Side-chain changes in an antibody Fv against a bacterial HPr domain-containing protein

The target was a bacterial HPr domain-containing protein: MVEKEIWVENRLGLHARPAAQVAQLAQKFDGDIILEKDGARVNARDLLALLALDCPQGTRLVLRAIGPQAQEAAAAIFSLFARKFGEK

The starting Fv, numbered sequentially along each chain, was: VH: EVQLQQSGAELVKPGSSVKISCKTSGDTSTKYYINWVKQSHGKSLEWIGNIYVEKDTTRYNQKFKGKATLTVDKSSSTAYIQLNSLTSEDSAVYYCARRPYFTTVSKEWIMGYWGQGTTLTVSS VL: DIVMTQSPASLSASVGDTVTITCRASEFVSYFLTWYQQKQGGSPQLLVYAASNLADAVPSRFSGSGSGTQFSLKINRLQPEDFGTYYCQHDFNYPYAFGGGTKLEIK

Predicted starting complex, target first:
């Protein structure tokens, strides 16, 4: 298992466009990919659950990846957040 | 050692309100959650909700919204559950619980320390 | 909401036996599954967290396994102090939920 803290740094937060990017990227990997906010966890492949998590700019999340591709999946998702989903 | 001490048993009439306390000792940190759990007749356990002590933020099981109100007094390290509009269905043992470890953020929700329980009896 | 289904509801066993209790989640919970032991007259006590990690001071004859939706608690070489009620609980998302419990009685 790989566990990393990540932050939502883009101005508009984890709205539909970034959430879709996270879900699409997560689907490229096997195993569990989990995002957590305040004790609530979602499957990162589930677009509706990501939106329901309600993550404005500045939100702290915990990323967990489990399985044989855990390191690759975590690195890819972390990088997507760090690049602000290609937004301001 | 972290310990949770709950207030004593309550016998109350239908329609009234009650406030149960849960005092934490043995820890000076405020970075923890207090969870509240209902146990009916020594059987099923139901999660009522929790409160994050440091920021005084709450979450409720939808089943208990309007029934339960969670608060905390940081200066006394005491959490409270208030139960309103009591009926016989609210008769149960109520527990507070919190994590036992200095853990990563992934484990701060684990209920490792439990209070002794508070028996609430609602009768006419 | 995620429902936890625990089986069996009760179990009779002798000291020295090996027993297994199972727990099924109605939806995916990954490894976010906790086991508690409650002895008569007492509060629930943490036994296993994150599906397979033993809590402090829990004997190694206890083991948890599973992920996703299917989980098991195994007790080897059952001891007199192991009798009581066992609960599983998910903490994947809100609301958290418990299984109905397994009462383990001496035969």
């Amino acid at each position: 298992m790989v566990e990393k803290e990540i932050w939502v740094e883009n101005r508009l937060g984890l709205h539909a466009r970034p959430a879709a990017q996270v879900a699409q990227l997560a689907q490229k990997f096997d195993g569990d990919i989990i995002l957590e906010k305040d004790g609530a966890r979602v499957n990162a492949r589930d677009l509706l659950a990501l939106l329901a998590l309600d993550c404005p700019q500045g939100t702290r999340l915990v990323l967990r990846a489990i399985g044989p591709q855990a390191q690759e999946a975590a690195a890819a998702i972390f990088s997507l957040f760090a690049r602000k989903f290609g937004e301001k | 050692e972290v310990q949770l001490q709950q207030s004593g048993a309550e016998l109350v009439k239908p329609g009234s309100s009650v406030k149960i306390s849960c005092k934490t000792s043995g820890d000076t940190s405020t970075k923890y959650y207090i969870n509240w759990v209902k146990q009916s007749h020594g059987k099923s356990l139901e999660w009522i909700g929790n409160i994050y002590v440091e920021k005084d933020t709450t979450r409720y099981n939808q089943k208990f919204k309007g029934k339960a109100t969670l608060t905390v007094d940081k200066s006394s390290s005491t959490a409270y559950i208030q139960l309103n509009s009591l009926t016989s269905e609210d008769s149960a043992v109520y527990y507070c619980a919190r994590r036992p470890y200095f853990t990563t953020v992934s484990k701060e929700w684990i209920m490792g320390y439990w209070g002794q329980g508070t028996t609430l009896t609602v009768s006419s | 909401d995620i429902v936890m289904t625990q089986s069996p509801a009760s179990l009779s066993a002798s000291v020295g036996d090996t027993v297994t209790i199972t727990c099924r989640a109605s939806e995916f919970v990954s490894y976010f599954l906790t086991w508690y032991q409650q002895k008569q007259g007492g509060s629930p006590q943490l036994l296993v967290y994150a599906a397979s990690n033993l809590a402090d001071a829990v004997p190694s004859r206890f083991s948890g396994s599973g992920s996703g939706t299917q989980f098991s608690l195994k007790i080897n070489r059952l001891q007199p102090e192991d009798f009581g009620t066992y609960y599983c609980q998910h903490d994947f998302n809100y609301p958290y939920a418990f299984g109905g419990g397994t009462k383990l009685e001496i035969k």

All structures and shifts in binding described here came from computation, and none was measured.

The first candidate carried VL Y31N in CDR-L1, where the tyrosine had rested against the target's Met1 and Ile66. The modelled interaction got stronger, and this became the baseline. The asparagine only grazed Ile66, while nearby VL Phe28 gained contact with target Asn43. The smaller side chain may have let the loop settle more comfortably.

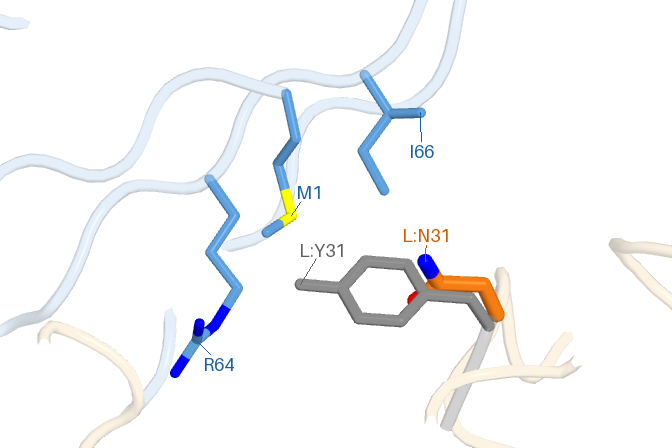
VL Y31N is shown with the old side chain in gray, the new one in orange, and target Met1, Arg64 and Ile66 in blue. The close-ups each come from a single predicted structure, whose polar contacts are dashed; some don't hold up in repeat predictions, and the text doesn't count them.

Next came VH F102W with VL S30G and N93Y. VH Phe102 had brushed target Glu36, VL Ser30 had hydrogen-bonded to Asp32 and touched Ile34, and VL Asn93 had lain against Ala40. Predicted binding was greatly reduced, and the baseline was kept. The Fv could not be placed reliably. Losing the serine hydroxyl or crowding in larger rings could each have contributed.

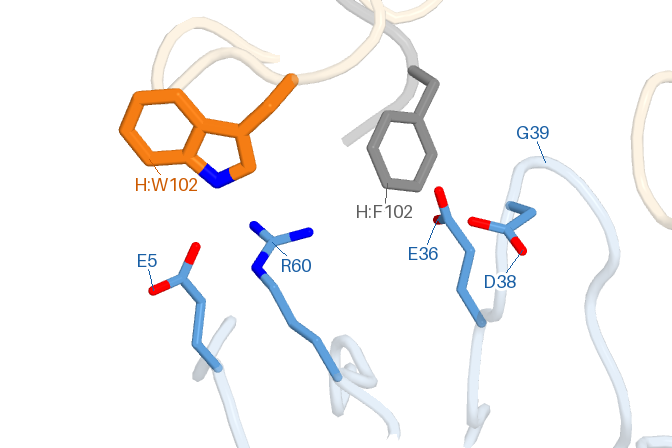
VH F102W is overlaid on the baseline pose near target Glu36, Asp38 and Arg60.

VL D91A changed a CDR-L3 aspartate that had held target Arg41 through a salt bridge and a backbone hydrogen bond. The change was expected to hurt and was dropped. No dependable structure emerged, but alanine probably offered the arginine too little in exchange for the lost charge.

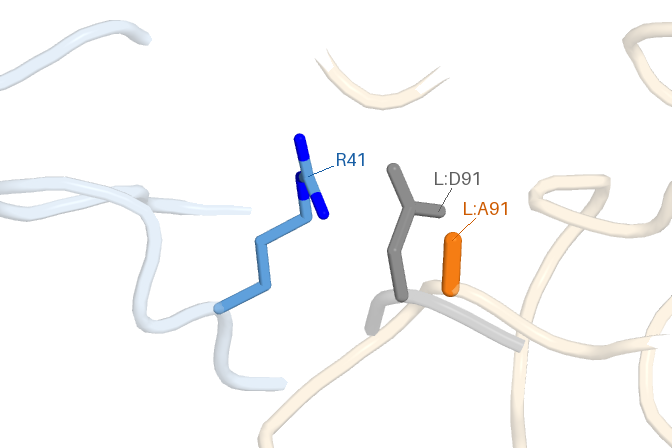
VL D91A appears beside target Arg41.

Another candidate paired VH R99G with VL N31D. VH Arg99 in CDR-H3 had made no lasting target contact, and VL Asn31 had only skimmed Ile66. The pair was computed to be highly unfavorable and was discarded. Its binding mode was uncertain. Glycine may have loosened CDR-H3, or the added negative charge may have suited this acidic target poorly.

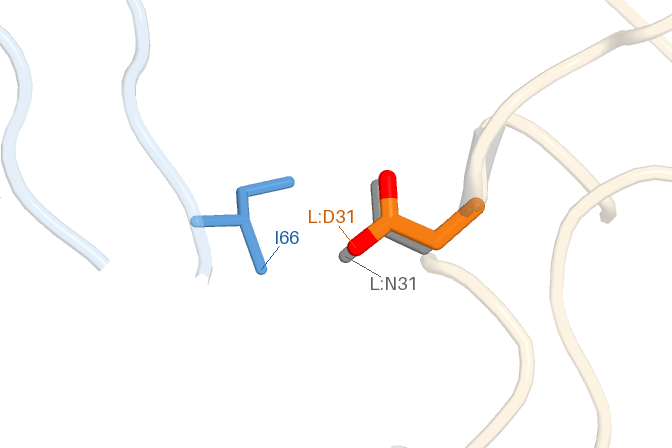
VL N31D is superimposed on the baseline pose beside target Ile66.

VH Y33F in CDR-H1 and VH R59S in CDR-H2 altered two partners of target Asp38. Both old residues had hydrogen-bonded to its backbone, and the arginine had also leaned on it and formed a salt bridge. The modelled interaction got weaker, so neither change was kept. The complex was poorly defined, plausibly because Asp38 had lost both a hydroxyl partner and a countercharge.

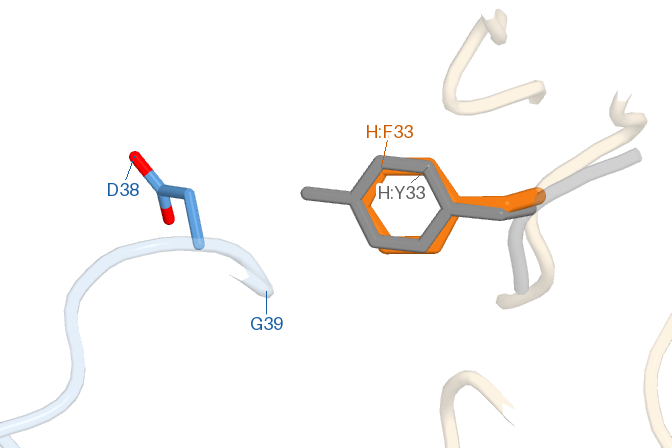
VH Y33F is drawn with target Asp38 and Gly39.

VL D91E and F92Y changed neighbors in CDR-L3. VL Asp91 had paired with the charge of target Arg41, VL Phe92 had covered Ile34, Arg41 and Val42, and both had made backbone hydrogen bonds to Arg41. The combination was predicted to be harmful and was set aside. The backbone bonds survived and the tyrosine gained a hydrogen bond to the backbone of target Asn43, but the salt bridge and the Val42 contact disappeared. The new bond apparently did not repay those losses.

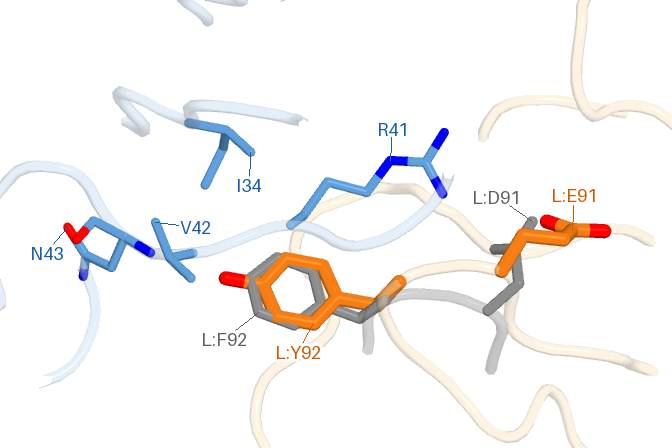
VL F92Y and D91E are shown with target Ile34, Arg41, Val42 and Asn43.

VL Y96F removed the hydroxyl from a CDR-L3 tyrosine that had hydrogen-bonded to the backbone of target Gly39. Predicted binding was sharply reduced, and the tyrosine stayed. No trustworthy placement was found. Because the ring was preserved, the result suggested that this hydrogen bond was an important anchor.

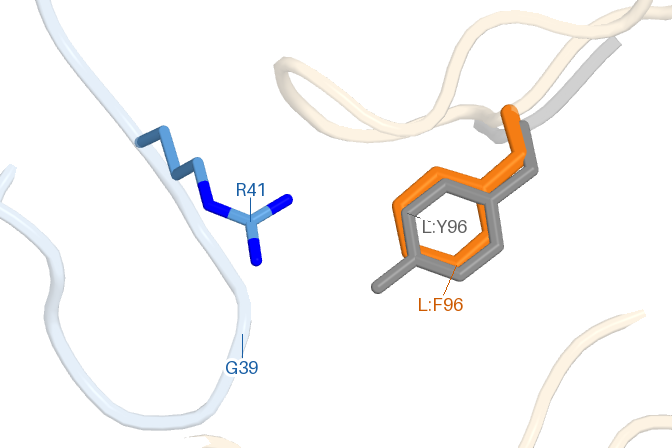
VL Y96F appears near target Gly39 and Arg41.

VH R59K was then combined with VL N93L. The arginine had gripped target Asp38 by both charge and backbone, and the asparagine had touched Ala40. These changes were expected to hurt badly and were not retained. The geometry was unresolved. Lysine keeps the charge but lacks arginine's broad hydrogen-bonding group, although the leucine could equally have been responsible.

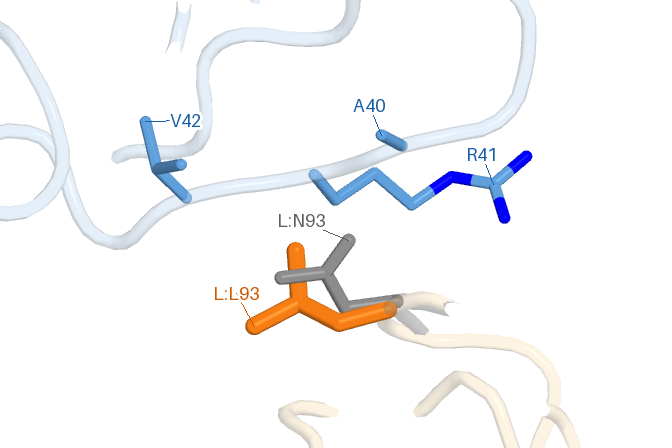
VL N93L is laid onto the baseline pose by target Ala40, Arg41 and Val42.

VH W109Q and VL Y94Q replaced two aromatic residues. VH Trp109 in CDR-H3 had just reached target Arg41, while VL Tyr94 in CDR-L3 had hydrogen-bonded to the Asp38 backbone and lain over Gly39 and Ala40. The modelled interaction got much weaker, leaving the baseline in place. No clear binding mode remained, perhaps because flexible glutamines could not cover the target's loop as flat rings did.

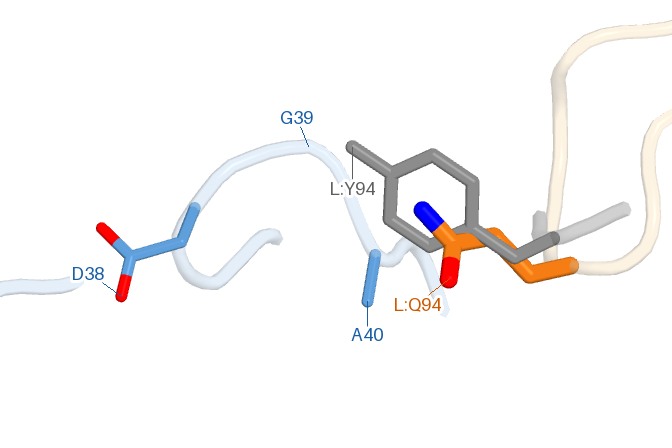
VL Y94Q is drawn with target Asp38, Gly39 and Ala40.

VL F28L shrank a CDR-L1 side chain that had spanned target Asp32, Ile34 and Asn43. It was computed to be strongly unfavorable and was rejected. The new contacts could not be established, but hydrophobic character alone seemed insufficient without the ring's breadth.

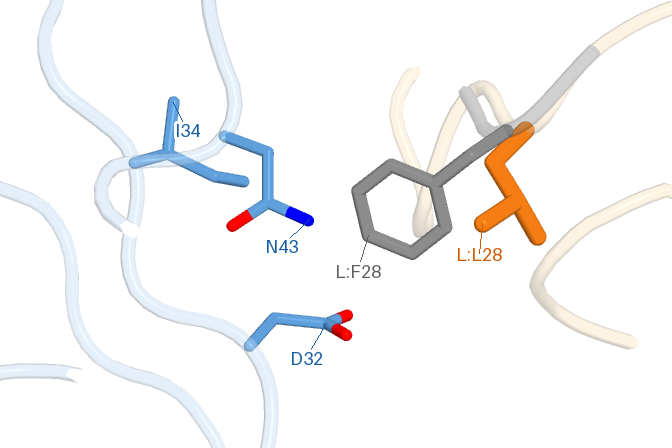
VL F28L is shown among target Asp32, Ile34 and Asn43.

VH T103V came together with VL D91Y. The CDR-H3 threonine had no persistent target contact, and the aspartate had made the salt bridge and backbone hydrogen bond to target Arg41. Predicted binding was improved, and both changes entered the baseline. VL Tyr91 kept the backbone bond without the salt bridge, and VH Val103 still had no stable contact. The salt bridge was thus dispensable in this setting, but the contacts did not explain the gain or show which change produced it.

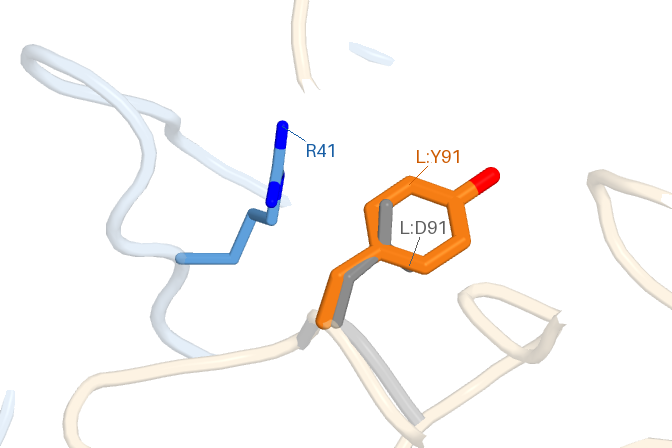
VL D91Y appears next to target Arg41.

VL Y94R and Y96F changed the tyrosines that had hydrogen-bonded to the target backbone at Asp38 and Gly39, the former also covering Gly39 and Ala40. The pair was predicted to be very harmful and was dropped. The Fv had no reliable position. Since Y96F had been costly alone, the arginine's share could not be judged.

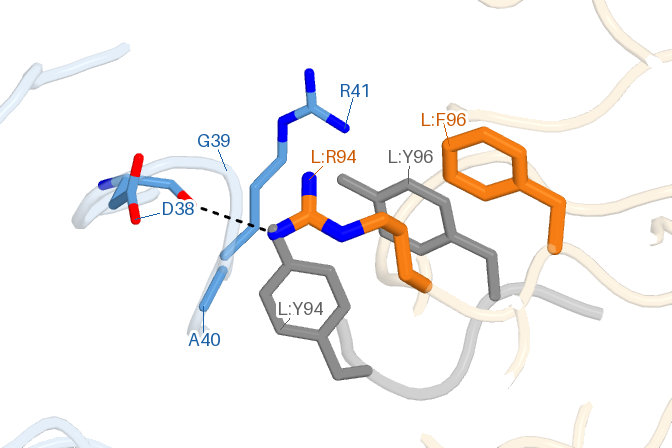
VL Y94R and Y96F are shown along target Asp38 to Arg41.

VL Y96P put proline in place of the tyrosine bonded to the backbone of target Gly39. The modelled interaction got far weaker, and the baseline stood. No convincing complex resulted. Like phenylalanine, proline lacks the hydroxyl, and it may also have distorted CDR-L3.

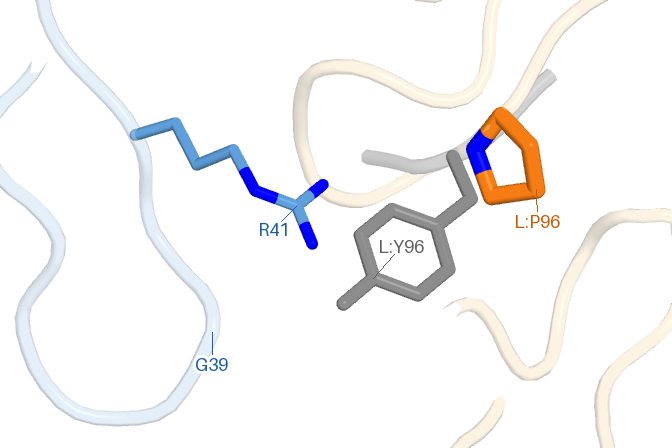
VL Y96P is drawn near target Gly39 and Arg41.

The next candidate joined VH W109S to VL Y94F. In the current baseline, VH Trp109 hydrogen-bonded to target Glu36 and lay against Asp38, Gly39 and Arg41, while VL Tyr94 bonded to the Asp38 backbone and covered Gly39 and Ala40. Predicted binding was heavily reduced, and both changes were discarded. The serine made only a hydrogen bond to Arg41, and the phenylalanine kept its packing but lost the Asp38 bond. The VH Arg59 salt bridge and the VL Tyr96 hydrogen bond also vanished, suggesting that the contacts around this target loop supported one another.

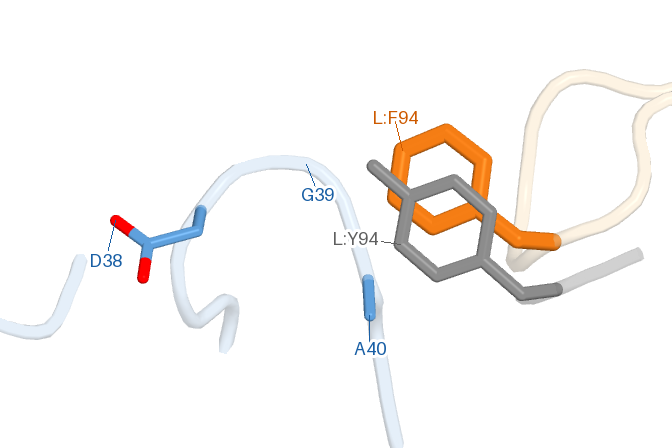
VL Y94F appears with target Asp38, Gly39 and Ala40.

VH F102T and V105L in CDR-H3 were tried with VL V29I in CDR-L1. Of the old residues, only VH Val105 had steadily touched the target, at Val62. The set was computed to be highly favorable and became the baseline. VH Leu105 kept Val62, reached Glu3 and Glu5, and made a backbone hydrogen bond to Arg64, while the other two positions remained without lasting contacts. VH Glu108 gained a salt bridge with target Arg60 but also approached the like-charged Glu36, and VL Phe28 lost its Asn43 contact. Fuller coverage of the target's strands by leucine was a plausible cause, though no candidate tested it alone.

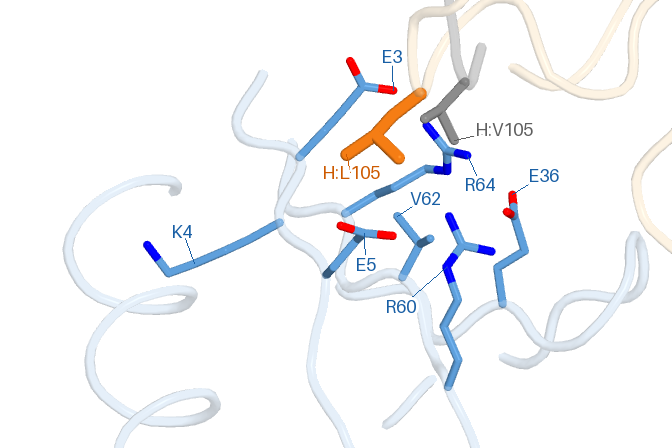
VH V105L is shown with target Glu3, Glu5, Arg60, Val62 and Arg64.

VH W109K and VL Y94S replaced the tryptophan touching target Glu36, Asp38, Gly39 and Arg41 and the tyrosine lying along Asp38 to Ala40. They were expected to hurt severely and were not carried forward. The binding mode was unclear. Any attraction between lysine and the nearby acids apparently could not make up for losing two rings and their hydrogen bonds.

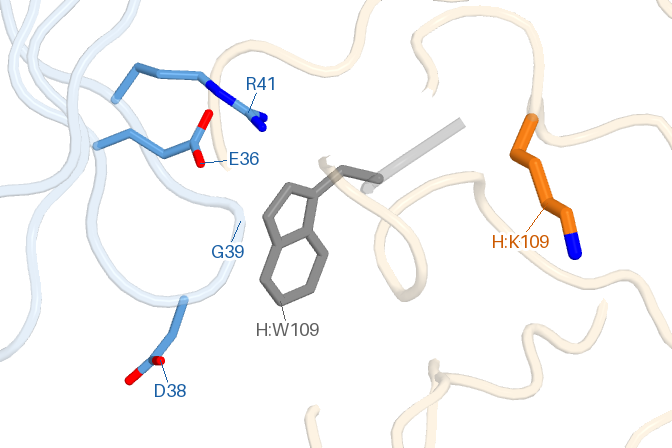
VH W109K is overlaid on the baseline pose with target Glu36, Asp38, Gly39 and Arg41.

VH L105Y and E108P both altered CDR-H3. The leucine had contacted target Glu3, Glu5, Val62 and Arg64, and the glutamate had paired with Arg60 while sitting near Glu36. The modelled interaction got much weaker, so the baseline was retained. No dependable arrangement was found. Tyrosine may have been too bulky, and proline both removed a charge and would have constrained the loop.

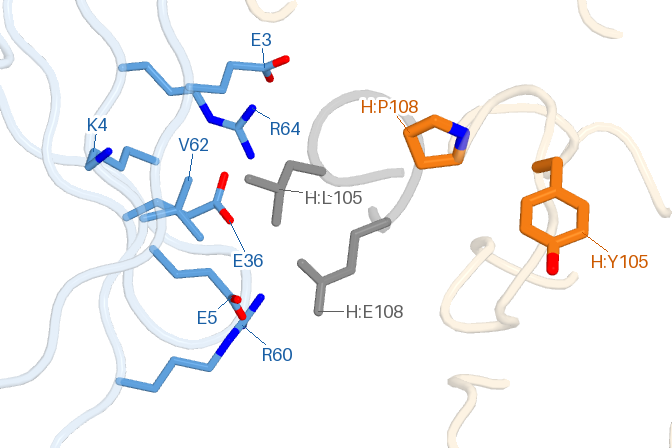
VH L105Y and E108P are laid onto the baseline pose near target Glu3, Glu5, Glu36, Arg60, Val62 and Arg64.

VH L105Y was also paired with VL F32D. The leucine had occupied the patch around target Val62, and VL Phe32 in CDR-L1 had rested on Ile34, Arg41 and Arg64. This was predicted to be very harmful and was rejected. The complex again lacked a clear geometry. Aspartate may have been a poor substitute for a ring even beside two arginines, but the VH tyrosine shared with the previous candidate could also explain the loss.

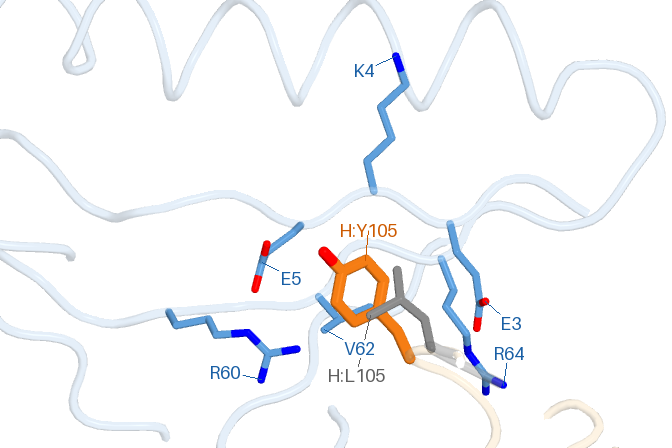
VH L105Y is drawn with target Glu3, Glu5, Val62 and Arg64.

The best design carried VH F102T, T103V and V105L with VL V29I, Y31N and D91Y, and its predicted binding was greatly improved over the start, with a confidently modelled interface. Its sequence was: VH: EVQLQQSGAELVKPGSSVKISCKTSGDTSTKYYINWVKQSHGKSLEWIGNIYVEKDTTRYNQKFKGKATLTVDKSSSTAYIQLNSLTSEDSAVYYCARRPYTVTLSKEWIMGYWGQGTTLTVSS VL: DIVMTQSPASLSASVGDTVTITCRASEFISNFLTWYQQKQGGSPQLLVYAASNLADAVPSRFSGSGSGTQFSLKINRLQPEDFGTYYCQHYFNYPYAFGGGTKLEIK

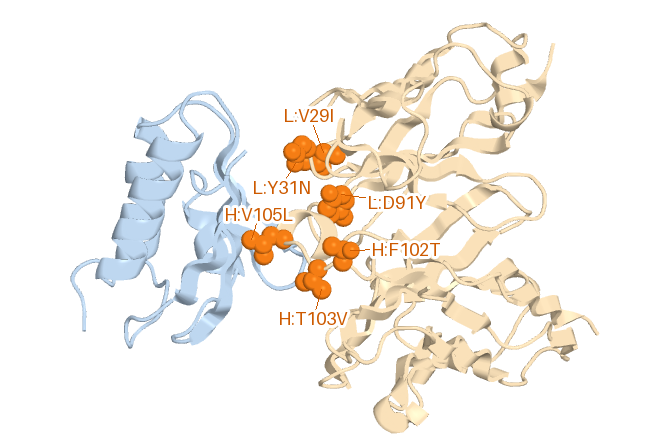
The final complex is shown with the target in pale blue, the Fv in pale orange, and the side chains that differ from the start as orange spheres.

The predictions favored a binder that surrounded target Asp38 to Arg41 with aromatic side chains able to form hydrogen bonds. The clearest requirement was the hydroxyl of VL Tyr96, while combined changes supported keeping VL Tyr94, VH Trp109 and the salt bridge from VH Arg59. Target Arg41 was held in the final model by packing and backbone bonds from VL Tyr91 and Phe92, without an acidic partner.

On the target's strands, the predictions favored phenylalanine at VL position 28, and asparagine over tyrosine at VL position 31. With less direct evidence, they also favored VL Ser30 and Phe32 beside target Ile34, VH Leu105 over Val62, and VH Glu108 near Arg60. They argued against removing hydroxyls that bonded to the target backbone, trading the central rings for small or flexible side chains, and, in the pairings tried, enlarging VH Leu105 to tyrosine.